# Nanobody mutations against Bacillus FbpA

The target was the Fur-regulated basic protein FbpA from Bacillus.

Target sequence: MRERKYSVDERTYTLLEYGKEYLKKTYKETNGASIDPRTLTDEEIMSHGLEFLNERMMEDENVFEIKC

Starting nanobody, numbered sequentially rather than by an antibody scheme: QVQLVESGGGLVQAGGSLRLSCAASGSVTSDDYMGWYRQAPGKQRDFLAVIMPYGRTVYADSVKGRFTISRDNAKNTAYLQMNSLKVEDTAVYYCAAIIFDRRIKMYWGQGTQVTVSS

All structures and binding effects described here came from computation, not experiment.

## Variant 1: M106R

The CDR3 mutation M106R ranked worse than the starting design. M106 had rested against the target's L53 and M57, two nonpolar residues on a helix, and with arginine there the model found no reliable binding arrangement. In this background, placing a charge beside that patch may have cost more than it returned. The starting design remained the current lead.

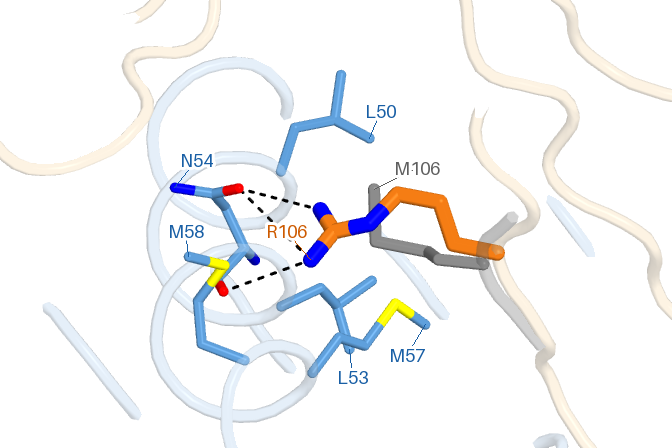
M106R near target L53, N54 and M57, with the old side chain in gray, the new one in orange and the target's residues in blue. Throughout, dashed lines are the polar contacts of just the one model drawn; a bond that most other predictions lack is treated as absent in the text.

## Variant 2: V50Q, R56N and R102N

Together, V50Q and R56N in CDR2 and R102N in CDR3 were a predicted loss. V50 had touched the target's L50, R102 had formed a salt bridge with its E3, and R56 had only grazed its T12 and M46. The variant could not be placed with confidence. Making a nonpolar contact polar and removing a charge pair were both plausible causes.

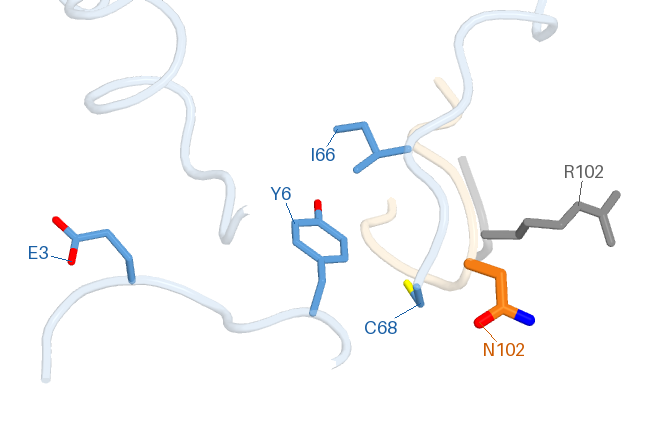
R102N with target E3, Y6, I66 and C68.

## Variant 3: D101T

D101T, in CDR3, was predicted to be harmless but no improvement, and it was not kept. The aspartate had lain against target R2, whereas the threonine lay against E3. Binder F100 gained a backbone hydrogen bond with target Y6, and binder D32 a salt bridge with target K5, but binder R102 lost its bridge to E3. Gains and losses appeared to cancel.

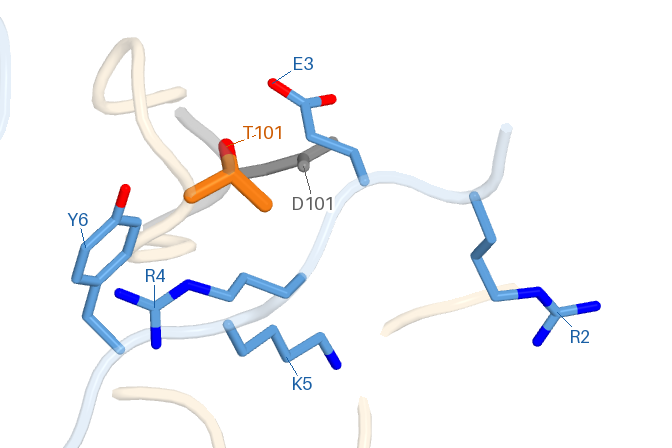
D101T beside the target segment from R2 to Y6.

## Variant 4: V58I, I98V and F100D

Combining V58I in CDR2 with I98V and F100D in CDR3 was computed to be strongly unfavorable. V58 had contacted target S47, I98 had brushed target L50, and the F100 ring had nestled against target R11, L15 and I66. No dependable complex emerged. Swapping that ring for a small charged group was the most drastic change and the likeliest culprit, though it was not tested alone.

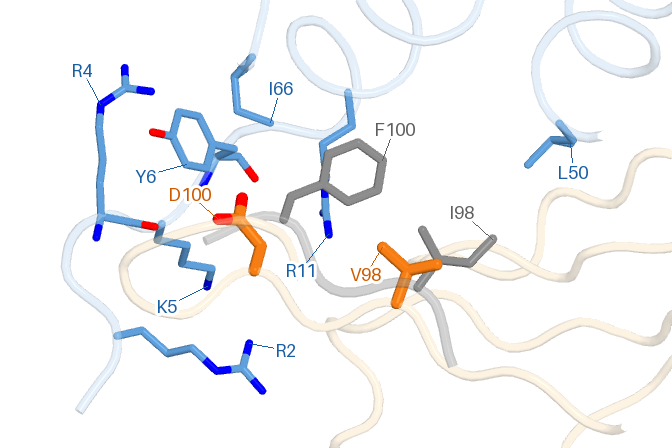
F100D and I98V overlaid on the earlier design's pose, with target Y6, R11, L50 and I66.

## Variant 5: Y33Q and R103Y

The pair Y33Q in CDR1 and R103Y in CDR3 ranked worse than the current lead. Y33 had leaned on the target's R11 and L15, while R103 had only skimmed the target from V63 to I66. The new placement was uncertain. Glutamine may have given up the ring's packing without offering a strong interaction in exchange, but the tyrosine at 103 could also have been responsible.

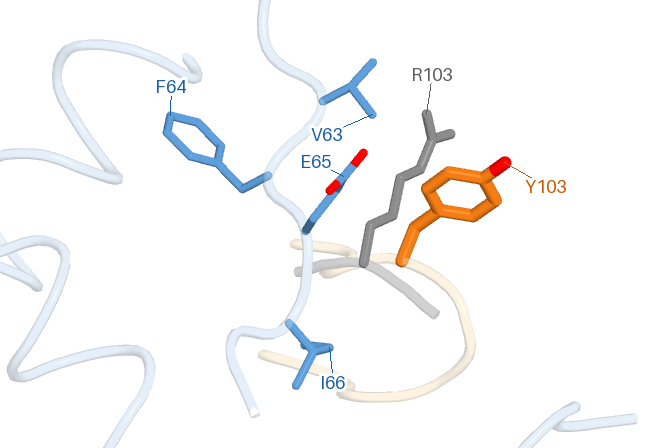
R103Y overlaid on the earlier design's pose, beside target V63, F64, E65 and I66.

## Variant 6: R56K

On its own, R56K left the ranking essentially unchanged. The arginine had made only glancing contact with target T12 and M46, and the lysine made no consistent contact. Exchanging one positive side chain for another at the edge of the interface seemed to matter little, and the starting design stayed in place.

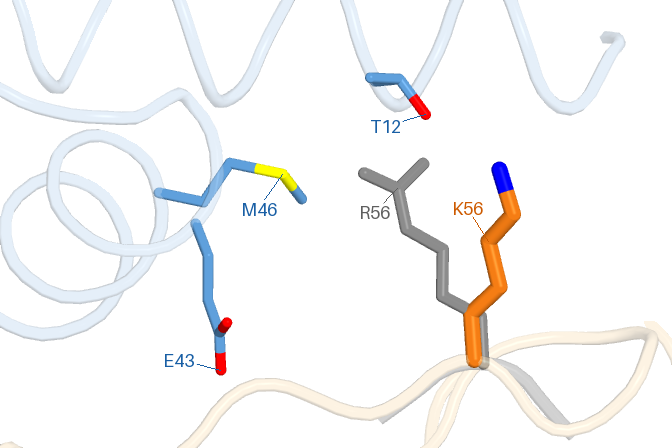
R56K with target T12, E43 and M46.

## Variant 7: Y33D

Y33D was a predicted gain and became the current lead. Where the tyrosine had packed against target R11 and L15, the aspartate formed a salt bridge with R11. Binder D31 gave up its own bridge to that arginine, while binder D32 gained one with target K5.

A carboxylate complements arginine's guanidinium group in both charge and hydrogen bonding. Position 33 was probably a better place than 31 from which to supply it.

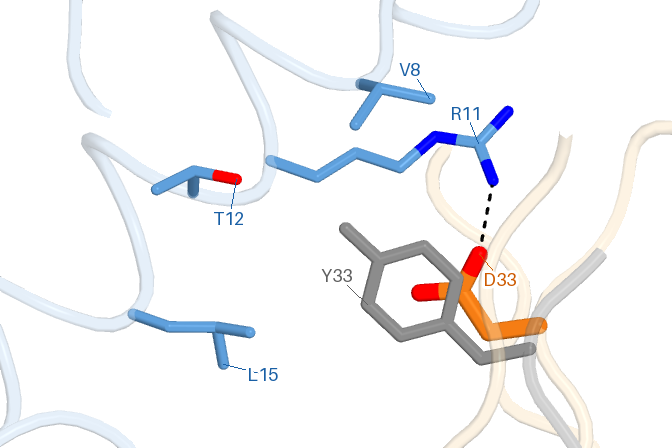
Y33D with target V8, R11, T12 and L15.

## Variant 8: V58I and D101T

Added to the Y33D design, V58I and D101T ranked far better, and both were carried forward. I58 met the same target residues as the valine had in the current lead, M46, S47 and L50, and its extra carbon may have filled the space against that helix more snugly. D101 had been only loosely engaged in this background, whereas T101 settled against target E3, R4 and K5. Binder D33 and M52 also gained packing against target R11.

Since D101T had been neutral in the starting design, the benefit could have come from I58, from the pairing, or from the new setting created by D33.

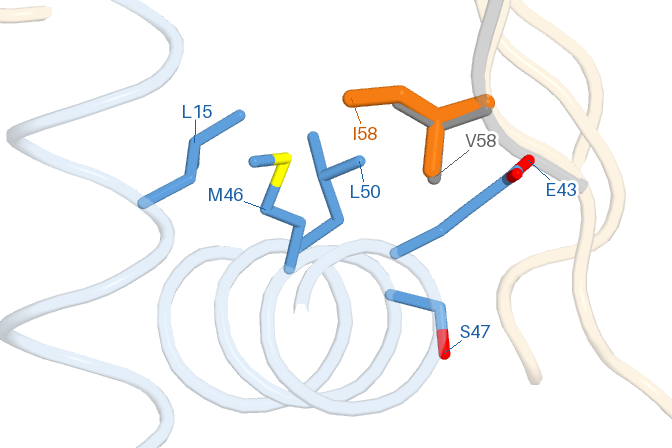
V58I with target M46, S47 and L50.

## Variant 9: F100Q and T101Y

A large predicted loss followed from F100Q with T101Y. F100 had shared a backbone hydrogen bond with target Y6 and packed against Y6, R11, T14 and L15, while T101 had lain along target E3 to K5. The model could no longer settle on a complex. A flexible, polar glutamine was probably a poor substitute for the ring, and tyrosine may have been too bulky next door.

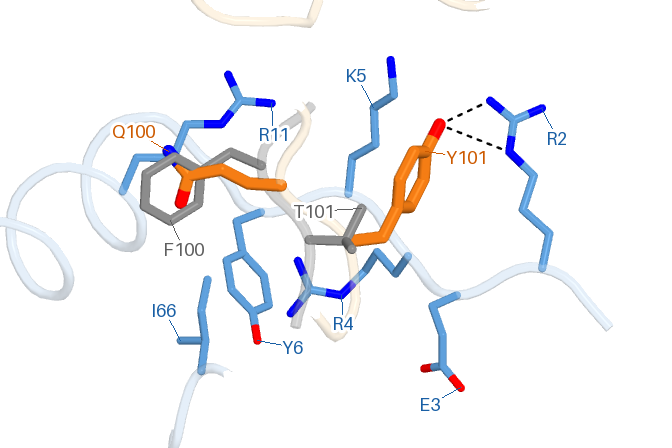
F100Q and T101Y with target R2 to Y6, R11 and I66.

## Variant 10: R56L and F100I

R56L with F100I also ranked far worse. I100 kept the backbone hydrogen bond to target Y6 and still touched Y6 and R11, but it no longer reached T14 or L15. R56 had rested on target V8, whereas L56 barely reached V8 and T12, and binder M52 lost contact with target V8 and R11.

The result suggested that position 100 needed the reach of an aromatic ring as well as nonpolar character, although R56L may have shared the blame.

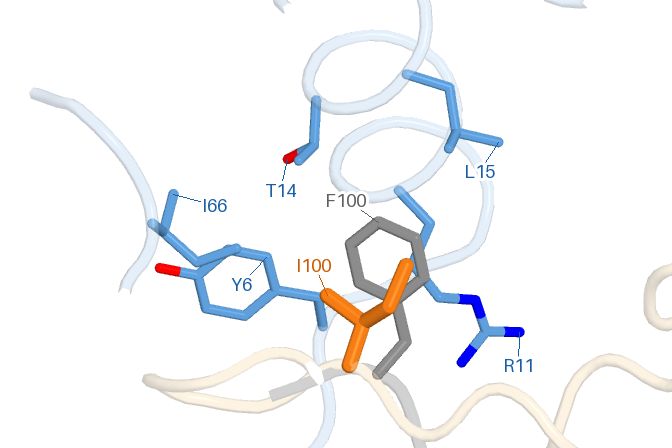
F100I with target Y6, R11, T14, L15 and I66.

## Variant 11: D32N and Y59K

D32N in CDR1 and Y59K in CDR2 were jointly predicted to be harmful. D32 had formed a salt bridge with target K5, but the neutral N32 lost it and merely brushed target R11. Position 59 stayed marginal, near target S47, with either side chain. Because asparagine is close to aspartate in size, the missing charge was a reasonable explanation, though a bridge from binder K64 to target E43 also disappeared.

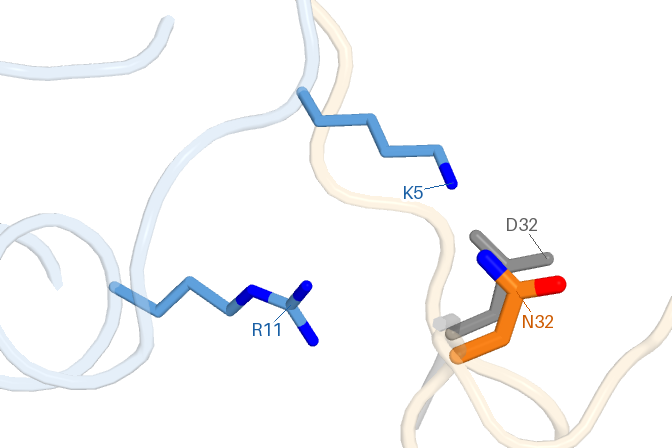
D32N with target K5 and R11.

## Variant 12: D31S, D32L and K105M

The triple mutation D31S, D32L and K105M was computed to be very unfavorable. D31 had made a backbone hydrogen bond to target R11, D32 had paired with target K5, and K105 had lain against target V63. No trustworthy arrangement was found afterward. Stripping two negative charges from a loop facing basic residues probably hurt, but the role of K105M could not be separated.

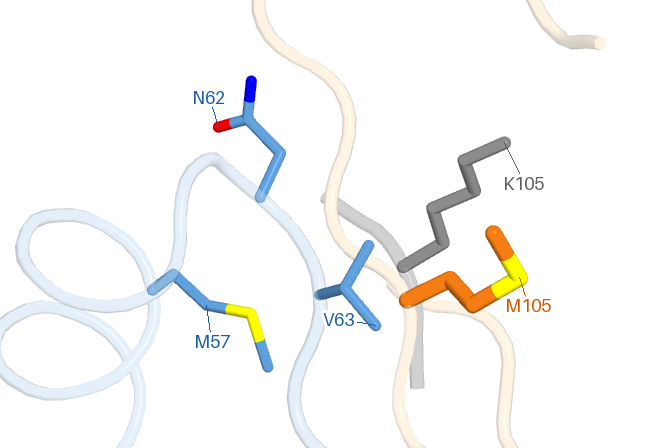
K105M with target M57, N62 and V63.

## Variant 13: D33A

D33A alone ranked far worse than the current lead. The aspartate had both packed against target R11 and formed a salt bridge with it. Alanine offers only a methyl group, and the variant had no well-defined placement. As a single mutation, this was good evidence that the earlier benefit of Y33D depended on the carboxylate and not simply on removing a bulky ring.

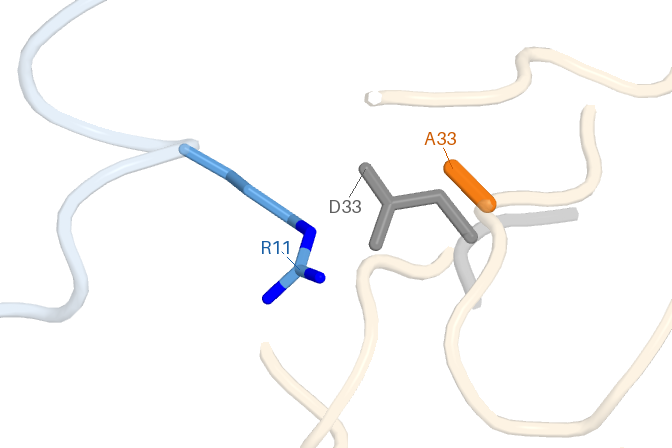
D33A beside target R11.

## Variant 14: G55S, R56K and M106R

G55S, R56K and M106R together were predicted to be helpful, and all three entered the current lead. Position 55 made no lasting target contact before or after. K56 kept the arginine's contact with target V8 and added T12. R106 preserved the methionine's packing against target M57 and its backbone hydrogen bond with target N62, then added hydrogen bonds to N54 and N62. Nearby, binder W108 gained contact with target M58 and N62, and binder D46 no longer sat close to the like-charged target E51.

Arginine can pack with its hydrocarbon stem while donating hydrogen bonds from its tip, which seemed to suit this mixed surface. Yet in the starting design M106R had been a predicted loss and R56K neutral. The intervening mutations may have seated CDR3 so that the arginine could find polar partners, but none of the three could be credited individually.

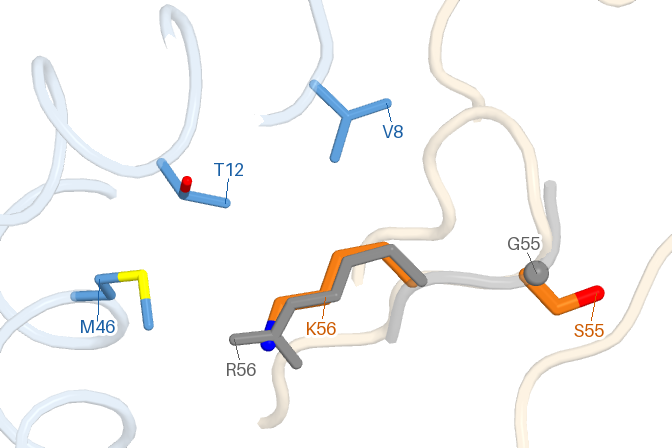
R56K and G55S with target V8, T12 and M46.

## Variant 15: D33R

Reversing a charge with D33R produced a large predicted loss. The aspartate's salt bridge to target R11 was no longer possible, and the model gave no reliable complex. An arginine facing another arginine would be expected to repel it, consistent with a preference for negative charge at this position.

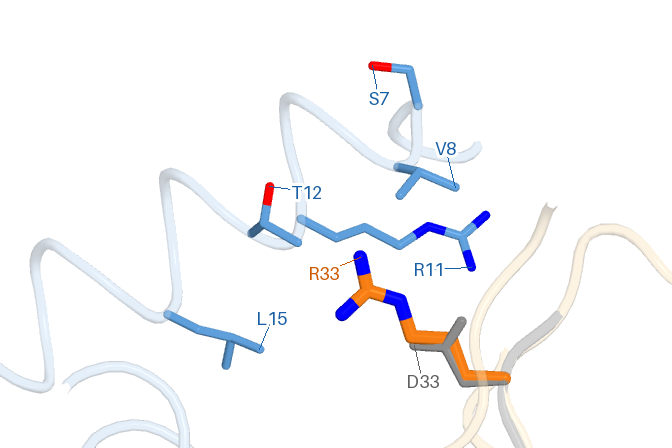
D33R overlaid on the earlier design's pose, with target V8, R11, T12 and L15.

## Variant 16: I104N and K105P

The CDR3 mutations I104N and K105P ranked far worse. I104 had packed against target M57, F64 and I66 and paired its backbone with F64. K105 had touched target V63 and donated a hydrogen bond to the backbone of target E61. The variant's position on the target was unresolved. Asparagine probably suited the nonpolar patch poorly, while proline, with its constrained backbone, may have distorted the pairing along the target's strand.

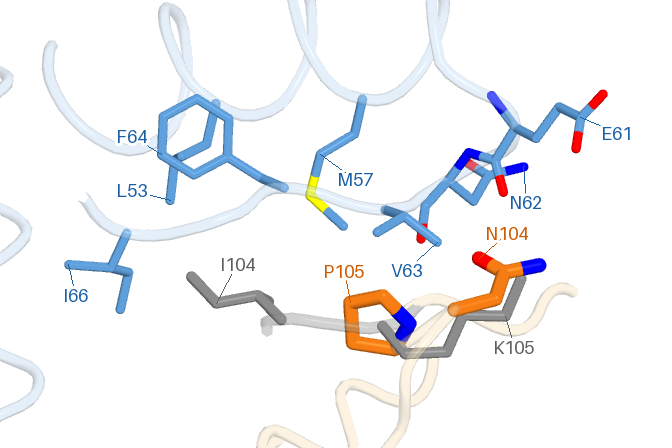
I104N and K105P overlaid on the earlier design's pose, with target M57, E61, V63, F64 and I66.

## Variant 17: I58N, F100E and R102N

I58N, F100E and R102N were computed to be highly unfavorable as a set. I58 had covered target M46, S47 and L50, and F100 had contacted target Y6, R11, T14 and I66. In the current lead, R102 lay against target Y6 and C68, formed a salt bridge with E65 and shared a backbone hydrogen bond with I66. No convincing complex remained. Losing two nonpolar anchors and a charge pair at once was a plausible cause, with each one's share unknown.

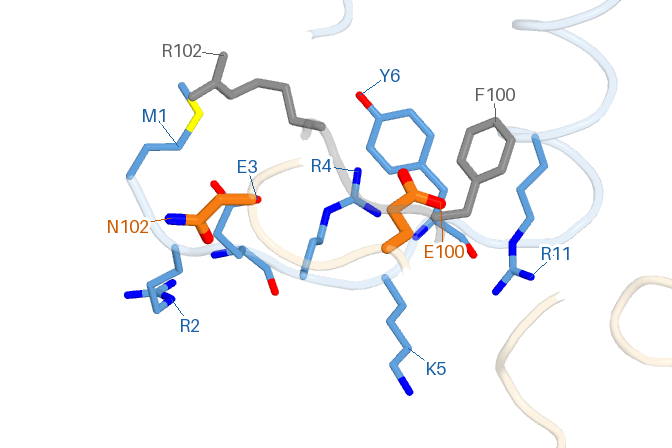
F100E and R102N overlaid on the earlier design's pose, with target M1 to Y6 and R11.

## The final design

The best design was variant 14, which carried Y33D, G55S, R56K, V58I, D101T and M106R. It ranked far better than the starting nanobody, and its interface was predicted with confidence.

Final sequence: QVQLVESGGGLVQAGGSLRLSCAASGSVTSDDDMGWYRQAPGKQRDFLAVIMPYSKTIYADSVKGRFTISRDNAKNTAYLQMNSLKVEDTAVYYCAAIIFTRRIKRYWGQGTQVTVSS

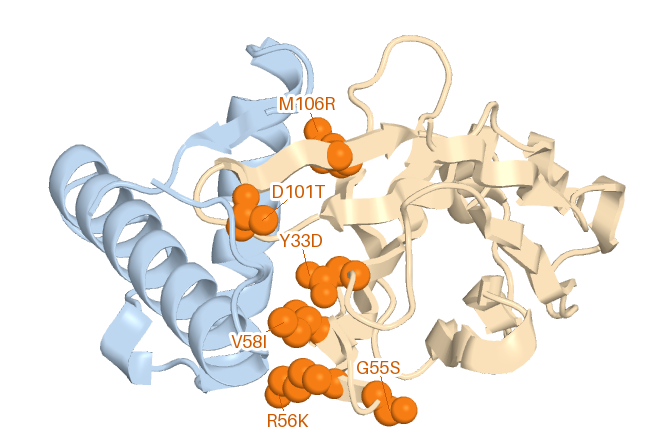
The whole final complex, with the target in pale blue, the binder in pale orange and the side chains that differ from the start as orange spheres.

## What this target wants from a binder

The predictions favored an acidic CDR1 facing the target's basic residues. Aspartate at binder position 33, paired with target R11, had the clearest support, since tyrosine, alanine and arginine all ranked below it in single mutations. Aspartate at 32, paired with target K5, also appeared useful, although it was only changed in combinations.

They also favored nonpolar anchors on the binder: phenylalanine at 100 against target Y6, R11, T14 and I66, isoleucine at 58 against target M46, S47 and L50, and isoleucine at 104 against target M57, F64 and I66. In the best model, CDR3 made backbone hydrogen bonds with target Y6, N62, F64 and I66, with a compact threonine at 101 and an arginine at 102 reaching target E65. Arginine at binder position 106 depended on context and was favored only alongside other mutations, where it bonded to target N54 and N62.

The changes to avoid, according to these predictions, were removing or reversing the negative charges at binder positions 32 and 33, replacing the ring at 100, making the nonpolar anchors polar, and putting proline into the stretch of CDR3 that paired with the target's strand.